Student: A lone tryptophan sits in the largely helical site on our target, LYR motif-containing protein 2 from Clupeocephala. The binder is a nanobody, numbered sequentially along its chain.

Target: MAVSRLPAAALSLKQFLQRQKVLGVYRDLLRSIRKIPIESDRRYLRDWAREEFKRNKSETDQDVIRMMITQAHNHLEDLRRSLALAGC

Starting nanobody: QVQLVESGGGVVQPGRSLRLSCAASGFAFRLFNMGWYRQAPGKQRELVARIRALSGSTNYADSVKGRFTISRDNSKNTMYLQMNSLKPEDTAVYYCAATLIFSSSGEYDYWGQGTQVTVSS

Backbone model:
């Protein structure tokens, strides 16, 4: 709960913008997960993605955050490609 | 508890066939990219074949193309490697590997203990 009470103004502008970018990618990832046809598979991936986001939310090292953004983009593109090839 | 258990290894003469199986448990198998790796004595572990989650797209090392076929049966949580026209250079310990569909690296998170394949004249 303590982390959820931090005001947005407590982050530097650079950290805020990076956090917004991470949130955007994870939001898009969750949207793509909805296209998976089996609910138990959707739930597994939603839970995984939420845990990854929680792990990323507490990170303050800019180089680590940049790496996390790159990894999240790669995950999203891999999922999109796999869904397209599977006819989803 | 994630488990990968290989089976089907053995000693065979050159030109013969073997079929390896990898039984998986403890995870949502359909969502995992799967692969076969092998390691011969004194050599680095190398990719043999991989098969993607969902799409079923496959990729093979050049040394095994046309001879080996990877497949998966999601209803049985099992991956297979059909190895035809075996050569002495195919002698190795073969490992089953798995990683969640989101992995973009060449590294796999889960590994079996391996099964020995020996091709001897």
């Amino acid at each position: 709960m303590a982390v959820s009470r931090l005001p947005a103004a407590a982050l530097s502008l650079k950290q805020f913008l990076q956090r917004q970018k991470v949130l955007g990618v994870y939001r898009d990832l969750l949207r793509s997960i909805r296209k998976i046809p089996i609910e138990s598979d959707r739930r597994y991936l939603r839970d995984w993605a939420r845990e990854e986001f929680k792990r990323n939310k507490s990170e303050t090292d800019q180089d680590v955050i940049r790496m996390m953004i790159t990894q999240a983009h790669n995950h999203l593109e891999d999922l999109r490609r796999s869904l397209a090839l599977a006819g989803c | 508890q994630v488990q990968l258990v290989e089976s089907g290894g053995g000693v065979v003469q050159p030109g013969r066939s073997l079929r390896l199986s990898c039984a998986a448990s403890g995870f949502a198998f359909r969502l995992f990219n799967m692969g076969w790796y092998r390691q011969a004595p004194g050599k680095q572990r190398e990719l043999v074949a991989r098969i993607r989650a969902l799409s079923g797209s496959t990729n093979y090392a050049d040394s095994v193309k046309g001879r080996f076929t990877i497949s998966r049966d999601n209803s049985k949580n099992t991956m297979y490697l059909q190895m035809n026209s075996l050569k002495p250079e195919d002698t190795a310990v073969y490992y089953c590997a798995a990683t969640l569909i989101f992995s973009s690296s060449g590294e796999y998170d889960y590994w079996g203990q391996g099964t020995q394949v020996t091709v001897s004249s």

How do the two meet?

Tutor: Every structure and outcome here is computed, and none is confirmed by experiment. In the binder's CDR1 loop, Ala28, Arg30, Leu31 and Phe32 cover the target's stretch from Ile38 to Leu45. In CDR2, Leu54 and Ser55 lie against target Ser82 and Leu85. In CDR3, Leu100 and Phe102 both reach that tryptophan, Trp48.

Student: That is our working design, then. How would you characterise the first step, R30L?

Tutor: Predicted binding is impaired. Binder Arg30 rests against target Ile38 and forms a salt bridge with target Asp41. Leucine has no charge to pair with aspartate, which may be why the variant has no reliable placement.

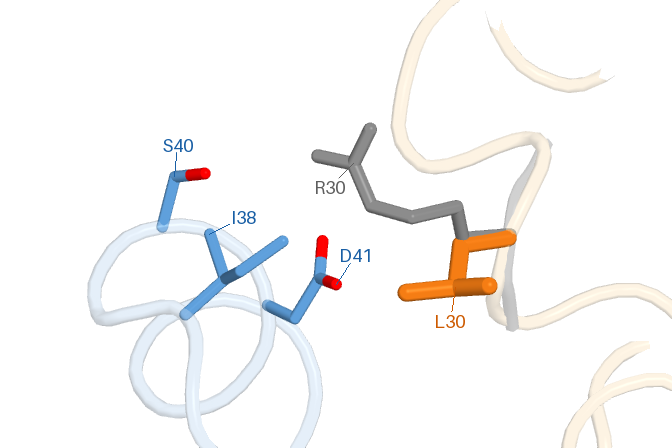
R30L laid onto the earlier design's pose, with the old side chain gray, the new one orange, and target Ile38, Ser40 and Asp41 blue. Only one of the repeated predictions is pictured each time, with dashes for its possible hydrogen bonds; the description keeps to bonds found in a majority of the models.

Student: Does the R30I variant bind more tightly than the working design?

Tutor: No, less tightly by prediction, and its position is uncertain. Isoleucine could in principle suit target Ile38, but it too gives up the salt bridge.

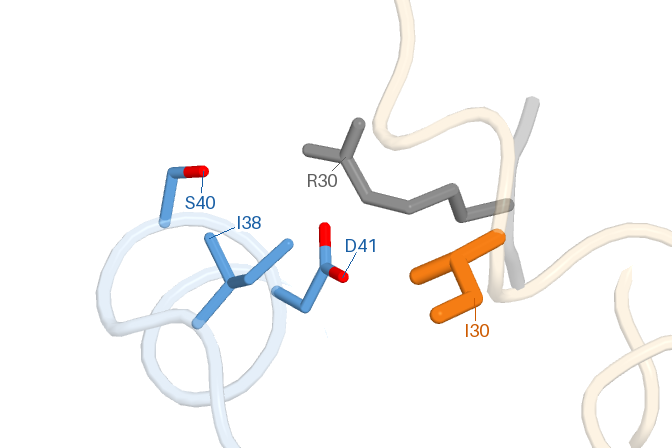
R30I beside target Ile38, Ser40 and Asp41.

Student: Does L100Y improve complementarity at the interface?

Tutor: No, modelled binding worsens. Binder Leu100 sits against target Tyr44, Leu45 and Trp48, and with tyrosine no dependable pose emerges. Perhaps this largely nonpolar patch accommodates a hydroxyl poorly.

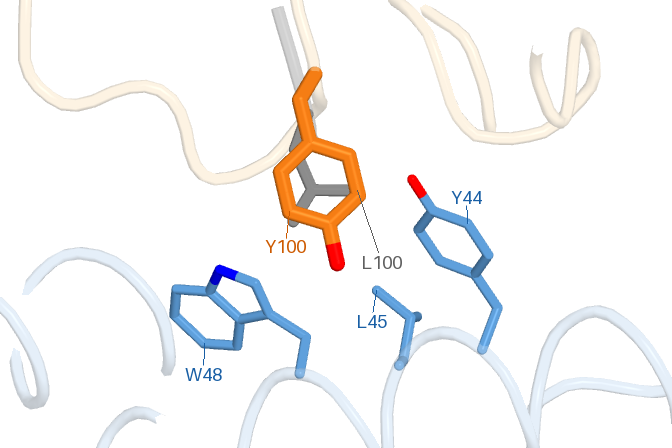
L100Y with target Tyr44, Leu45 and Trp48.

Student: What's R30K likely to do to binding?

Tutor: Likely diminish it. Lysine keeps the positive charge, yet the variant cannot be placed with confidence. Arginine's flat guanidinium group reaches farther and offers more hydrogen bonds, which may matter beside target Asp41.

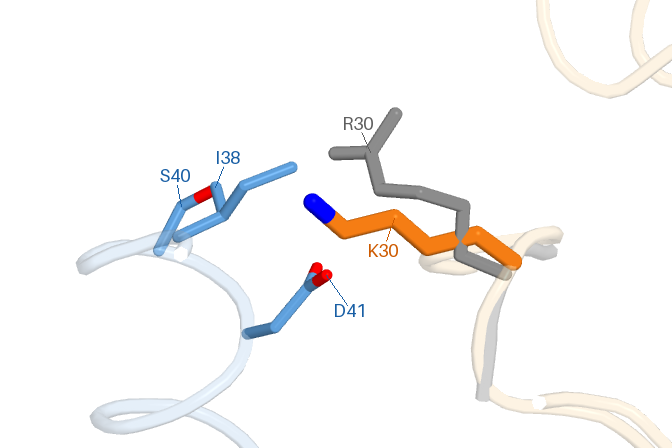
R30K laid onto the earlier design's pose, near target Ile38, Ser40 and Asp41.

Student: Does S55V reduce the binder's affinity?

Tutor: Probably, as predicted affinity seems to decrease, so we keep the starting sequence. Binder Ser55 touches target Leu85, while the valine variant has no settled pose. The contacts don't say why.

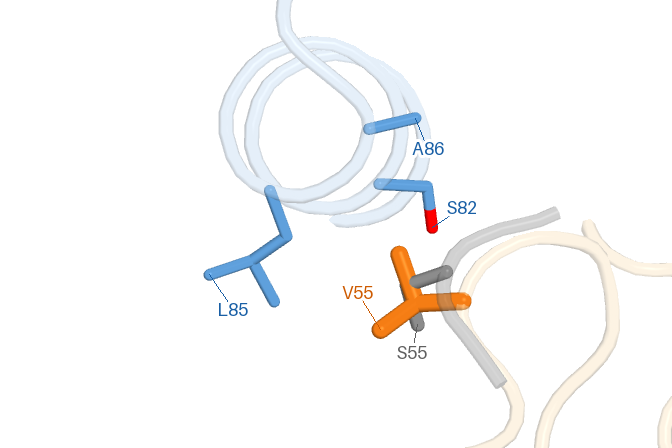
S55V with target Ser82, Leu85 and Ala86.

Student: Is binding lost with A53Y?

Tutor: No, the prediction is a gain, and this becomes the working design. Binder Ala53 only grazes target Ser82, whereas tyrosine lies against target Asp41 and hydrogen-bonds to it. Its length and hydroxyl plausibly account for the gain. Elsewhere, binder Arg52 now meets target Ser82 and the similarly charged Arg81, while binder Phe32, Leu54 and Phe102 lose touch with target Tyr44, Ser82 and Leu29, respectively.

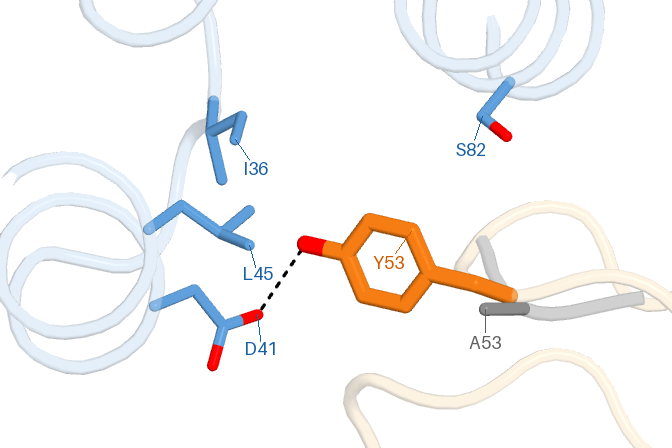
A53Y among target Ile36, Asp41, Leu45 and Ser82.

Student: What is the binding outcome of L54F?

Tutor: Greatly impaired binding is predicted. Binder Leu54 now nestles against target Leu83 and Ala86, and with phenylalanine the complex is poorly defined. A rigid ring may fit this spot less well than a smaller, branched chain.

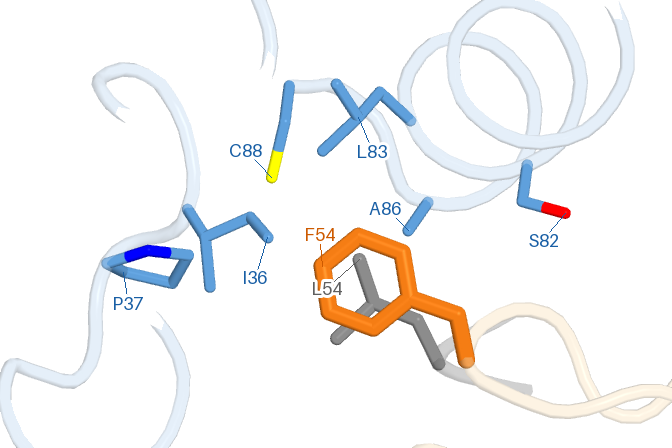
L54F with target Ile36, Pro37, Ser82, Leu83, Ala86 and Cys88.

Student: Does S55Y/L100M/F102H bind more tightly than the working design?

Tutor: No, it is expected to bind far less tightly. Beforehand, binder Ser55 contacts target Leu85 and Ala86, binder Leu100 contacts target Leu45 and Trp48, and binder Phe102 just brushes target Asn74 and Asp78. The variant has no trustworthy pose, and no single mutation can take the blame.

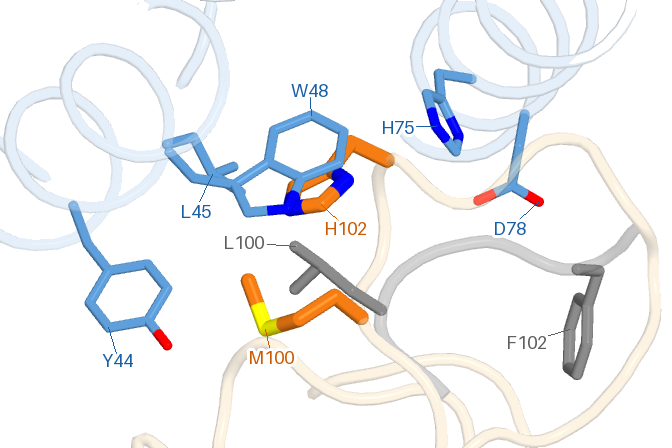
F102H and L100M laid onto the earlier design's pose, with target Tyr44, Leu45, Trp48, His75 and Asp78.

Student: Does S55G make for a better fit?

Tutor: No, computed binding worsens sharply, and the placement becomes unclear. Glycine removes the side chain next to target Leu85 and Ala86, and its flexibility may also loosen CDR2.

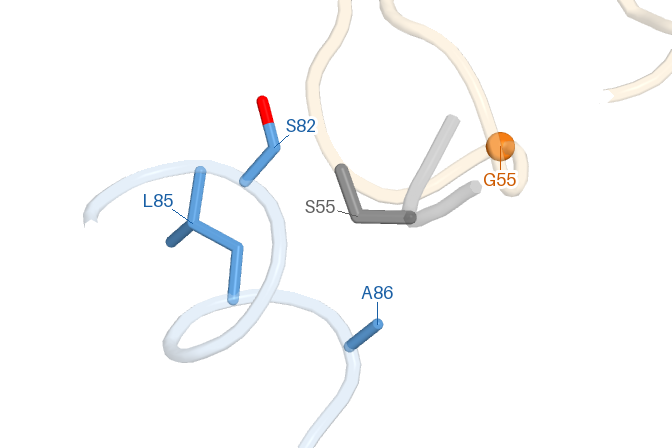
S55G near target Ser82, Leu85 and Ala86.

Student: What should we expect from L100F?

Tutor: It likely enhances binding a great deal, and it joins the working design. Phenylalanine keeps leucine's contacts with target Leu45 and Trp48 and adds Tyr44. Binder Phe102 also gains target Leu29 and Ile33, and binder Arg30 presses against target Asp41. Binder Arg52 gives up a salt bridge to target Asp78, contact with Arg81 and a hydrogen bond to Ser82.

A nonpolar ring seems well matched to this aromatic patch. Tyrosine's earlier result might reflect its hydroxyl, though that variant also lacks A53Y.

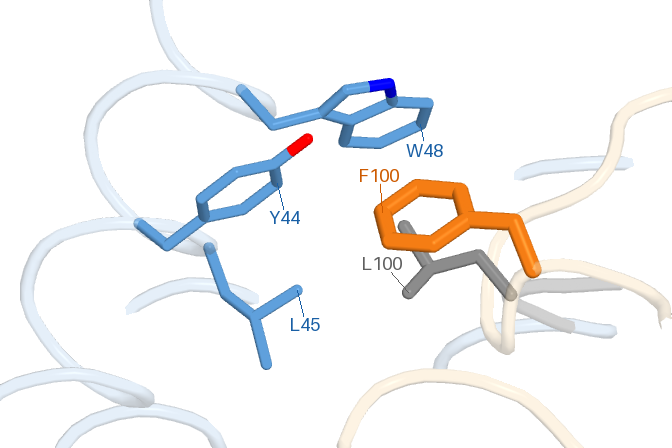
L100F beside target Tyr44, Leu45 and Trp48.

Student: Does S55T/T99I/S104H reduce affinity?

Tutor: No, predicted affinity increases, and all three mutations are carried forward. Binder Ser104 has a backbone hydrogen bond to target Gln71, while histidine lies against target Trp48, Glu52 and Gln71 and hydrogen-bonds to Glu52 and Gln71. Binder position 55 trades target Leu85 and Ala86 for Ser82, and position 99 makes no lasting contact before or after. Binder Leu54 regains target Ser82, and binder Phe102 loses target Ile33 and Leu79. Histidine's polar ring suits such mixed surroundings, but this step doesn't isolate its effect.

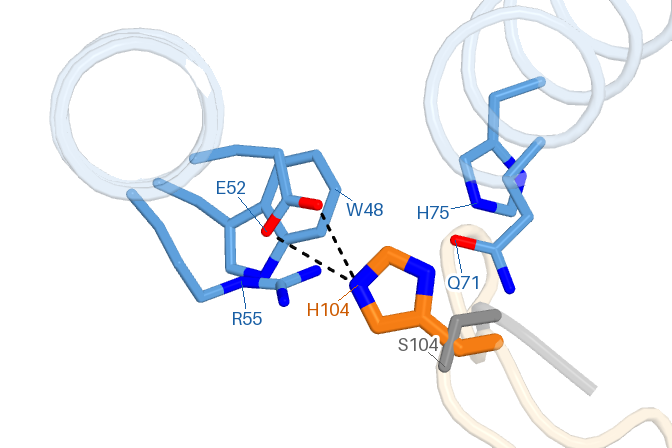
S104H with target Trp48, Glu52, Arg55, Gln71 and His75.

Student: Is binding lost with Y53S?

Tutor: Yes, modelled binding declines steeply. Tyrosine's hydrogen bond and packing with target Asp41 vanish, and serine finds no steady partner, so a hydroxyl apparently needs the ring's reach. The pose shifts too: binder Arg30 loses its hydrogen bond to target Ser40, and binder Leu54 leaves target Pro37 and Leu83 and picks up Asp78.

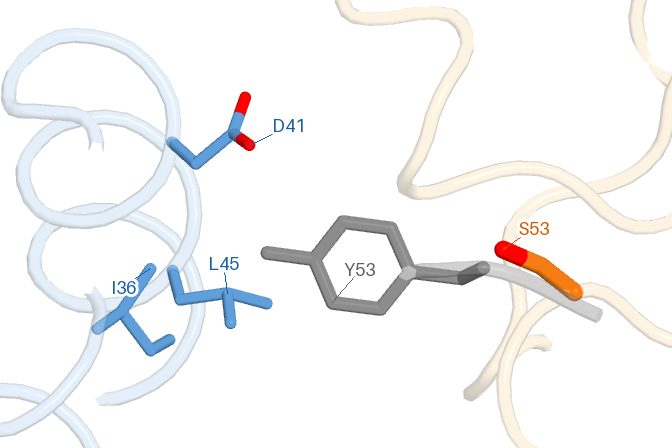
Y53S near target Ile36, Asp41 and Leu45.

Student: How would you describe the effect of F100D?

Tutor: Predicted binding is severely impaired, with no credible pose. The ring against target Tyr44, Leu45 and Trp48 gives way to a short, charged side chain that is presumably costly to bury there.

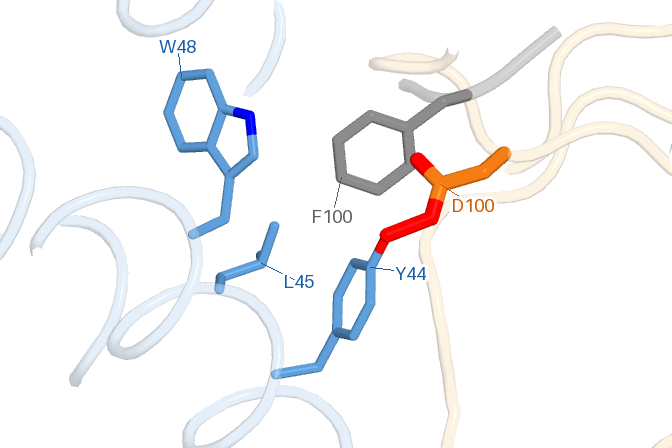
F100D with target Tyr44, Leu45 and Trp48.

Student: Does L54F/F102L/H104S hold the target more tightly than the working design does?

Tutor: No, far less tightly in the prediction. Binder position 54 keeps target Pro37 and adds Ile38, but loses Ser82, Leu83 and Ala86. Binder Leu102 keeps target Leu45 and Trp48, but loses Leu29 and His75. Binder Ser104 merely touches target Gln71, and binder Thr55 parts from target Ser82. Any of the mutations could contribute.

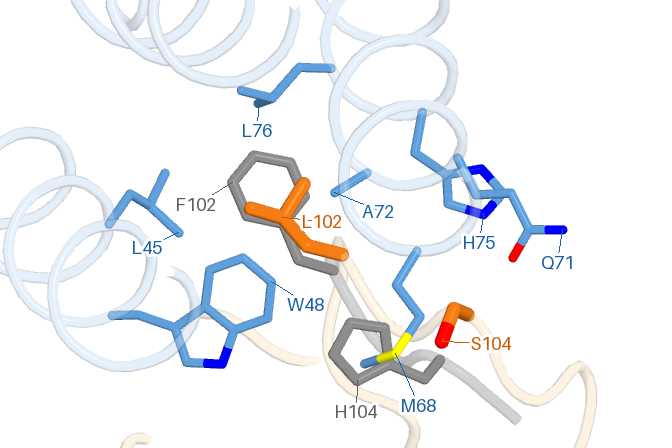
F102L and H104S with target Leu45, Trp48, Met68, Gln71, Ala72, His75 and Leu76.

Student: Does Y53R/S103K/H104A improve complementarity?

Tutor: No, computed binding is much worse, and the variant has no firm placement. It removes the binder side chains that hydrogen-bond to target Asp41, Glu52 and Gln71, and puts lysine where binder Ser103 only skims target His75. These effects can't be separated.

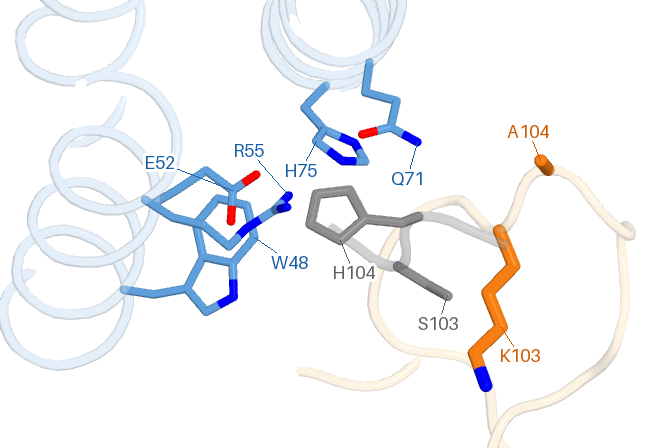
H104A and S103K laid onto the earlier design's pose, with target Trp48, Glu52, Arg55, Gln71 and His75.

Student: What's R30H/R52Y/S103D likely to do?

Tutor: It is expected to diminish binding greatly, and the pose is unresolved. Binder Arg52 and Ser103 scarcely reach target Ser82 and His75, whereas binder Arg30 bonds to target Ser40 and Asp41. Histidine, shorter and mostly neutral, is a plausible culprit, but the other mutations may matter too.

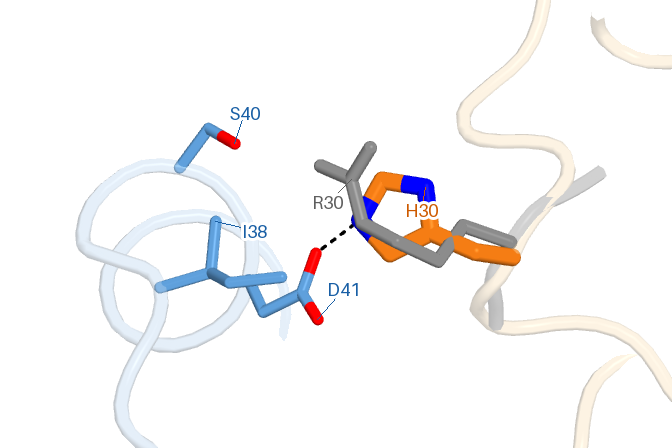
R30H beside target Ile38, Ser40 and Asp41.

Student: Does R30K/L54F/H104S lower affinity?

Tutor: Yes, predicted affinity falls a long way. Binder Lys30 keeps the salt bridge to target Asp41 but loses Ile38 and Ser40. Binder Phe54 touches the same residues as leucine, and binder Ser104 lacks histidine's hydrogen bonds, only grazing target Gln71 and His75. Keeping the salt bridge is evidently not enough for this combination.

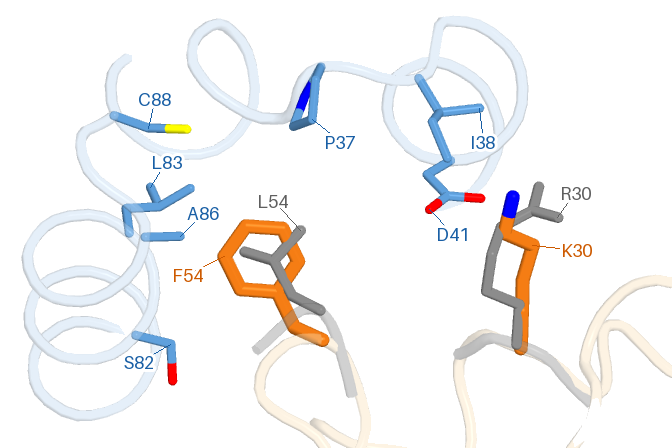
L54F and R30K with target Pro37, Ile38, Asp41, Ser82, Leu83, Ala86 and Cys88.

Student: Is any binding lost with I101E?

Tutor: Yes, a large decline is predicted. Binder Ile101 leans on target Leu45, while glutamate gives up that contact and sits near target Asp78, where the negative charges probably repel. Binder Arg30 also loses its hydrogen bond to target Ser40, and binder Leu54 and Phe102 lose target Ala86 and Leu29, respectively.

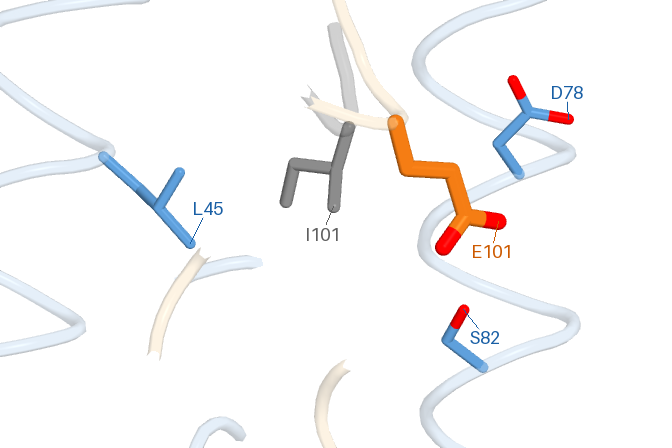
I101E with target Leu45, Asp78 and Ser82.

Student: How would you characterise F102L?

Tutor: Modelled binding is heavily impaired. Leucine still reaches target Leu29, Leu45 and Trp48, but loses both the packing and the backbone hydrogen bond with His75. Binder Leu54 and Thr55 also leave target Ser82, and binder Arg30 packs less closely with target Asp41. The larger ring may be needed to span the target's helices.

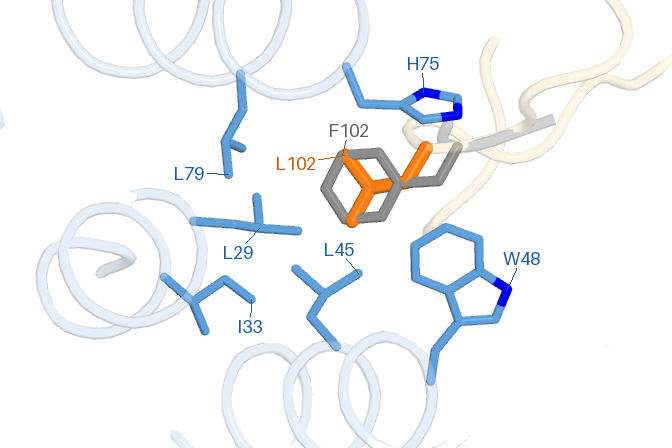
F102L among target Leu29, Ile33, Leu45, Trp48, His75 and Leu79.

Student: Which design comes out best overall?

Tutor: The one carrying A53Y/S55T/T99I/L100F/S104H. It is predicted to bind far better than the start, with a confidently modelled interface.

Its sequence: QVQLVESGGGVVQPGRSLRLSCAASGFAFRLFNMGWYRQAPGKQRELVARIRYLTGSTNYADSVKGRFTISRDNSKNTMYLQMNSLKPEDTAVYYCAAIFIFSHSGEYDYWGQGTQVTVSS

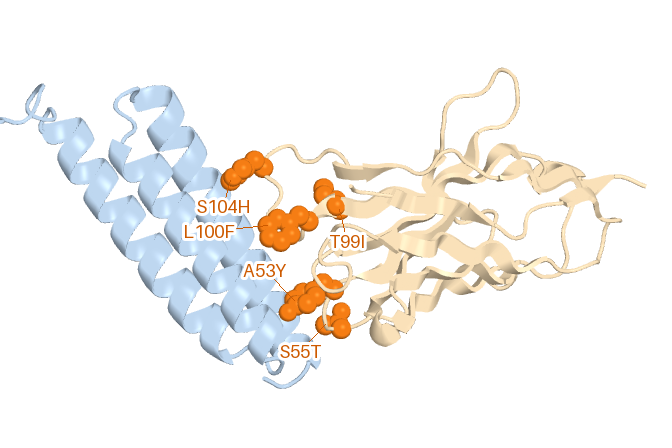
The whole final complex, with the target pale blue, the binder pale orange and the side chains that differ from the start as orange spheres.

Student: So what does this target want from a binder?

Tutor: The predictions favor a nonpolar centre on target Tyr44, Leu45 and Trp48. The binder supplies it with phenylalanines at 100 and 102 and isoleucine at 101, alongside Ala28 and Leu31, which no step tests. Next to that, they favor long hydrogen-bonding side chains, binder Arg30 and Tyr53, converging on target Asp41, and leucine at binder 54 against target Pro37, Leu83 and Ala86. Binder His104 facing target Glu52 and Gln71 and binder Thr55 beside target Ser82 also appear suitable, though the evidence for both comes from combined mutations.

On the binder, the predictions argue against replacing Arg30, even with lysine, shortening Tyr53 or Phe102, and placing phenylalanine at 54 or glycine at 55. They also disfavor tyrosine at 100 and, strongly, a negative charge at 100 or 101.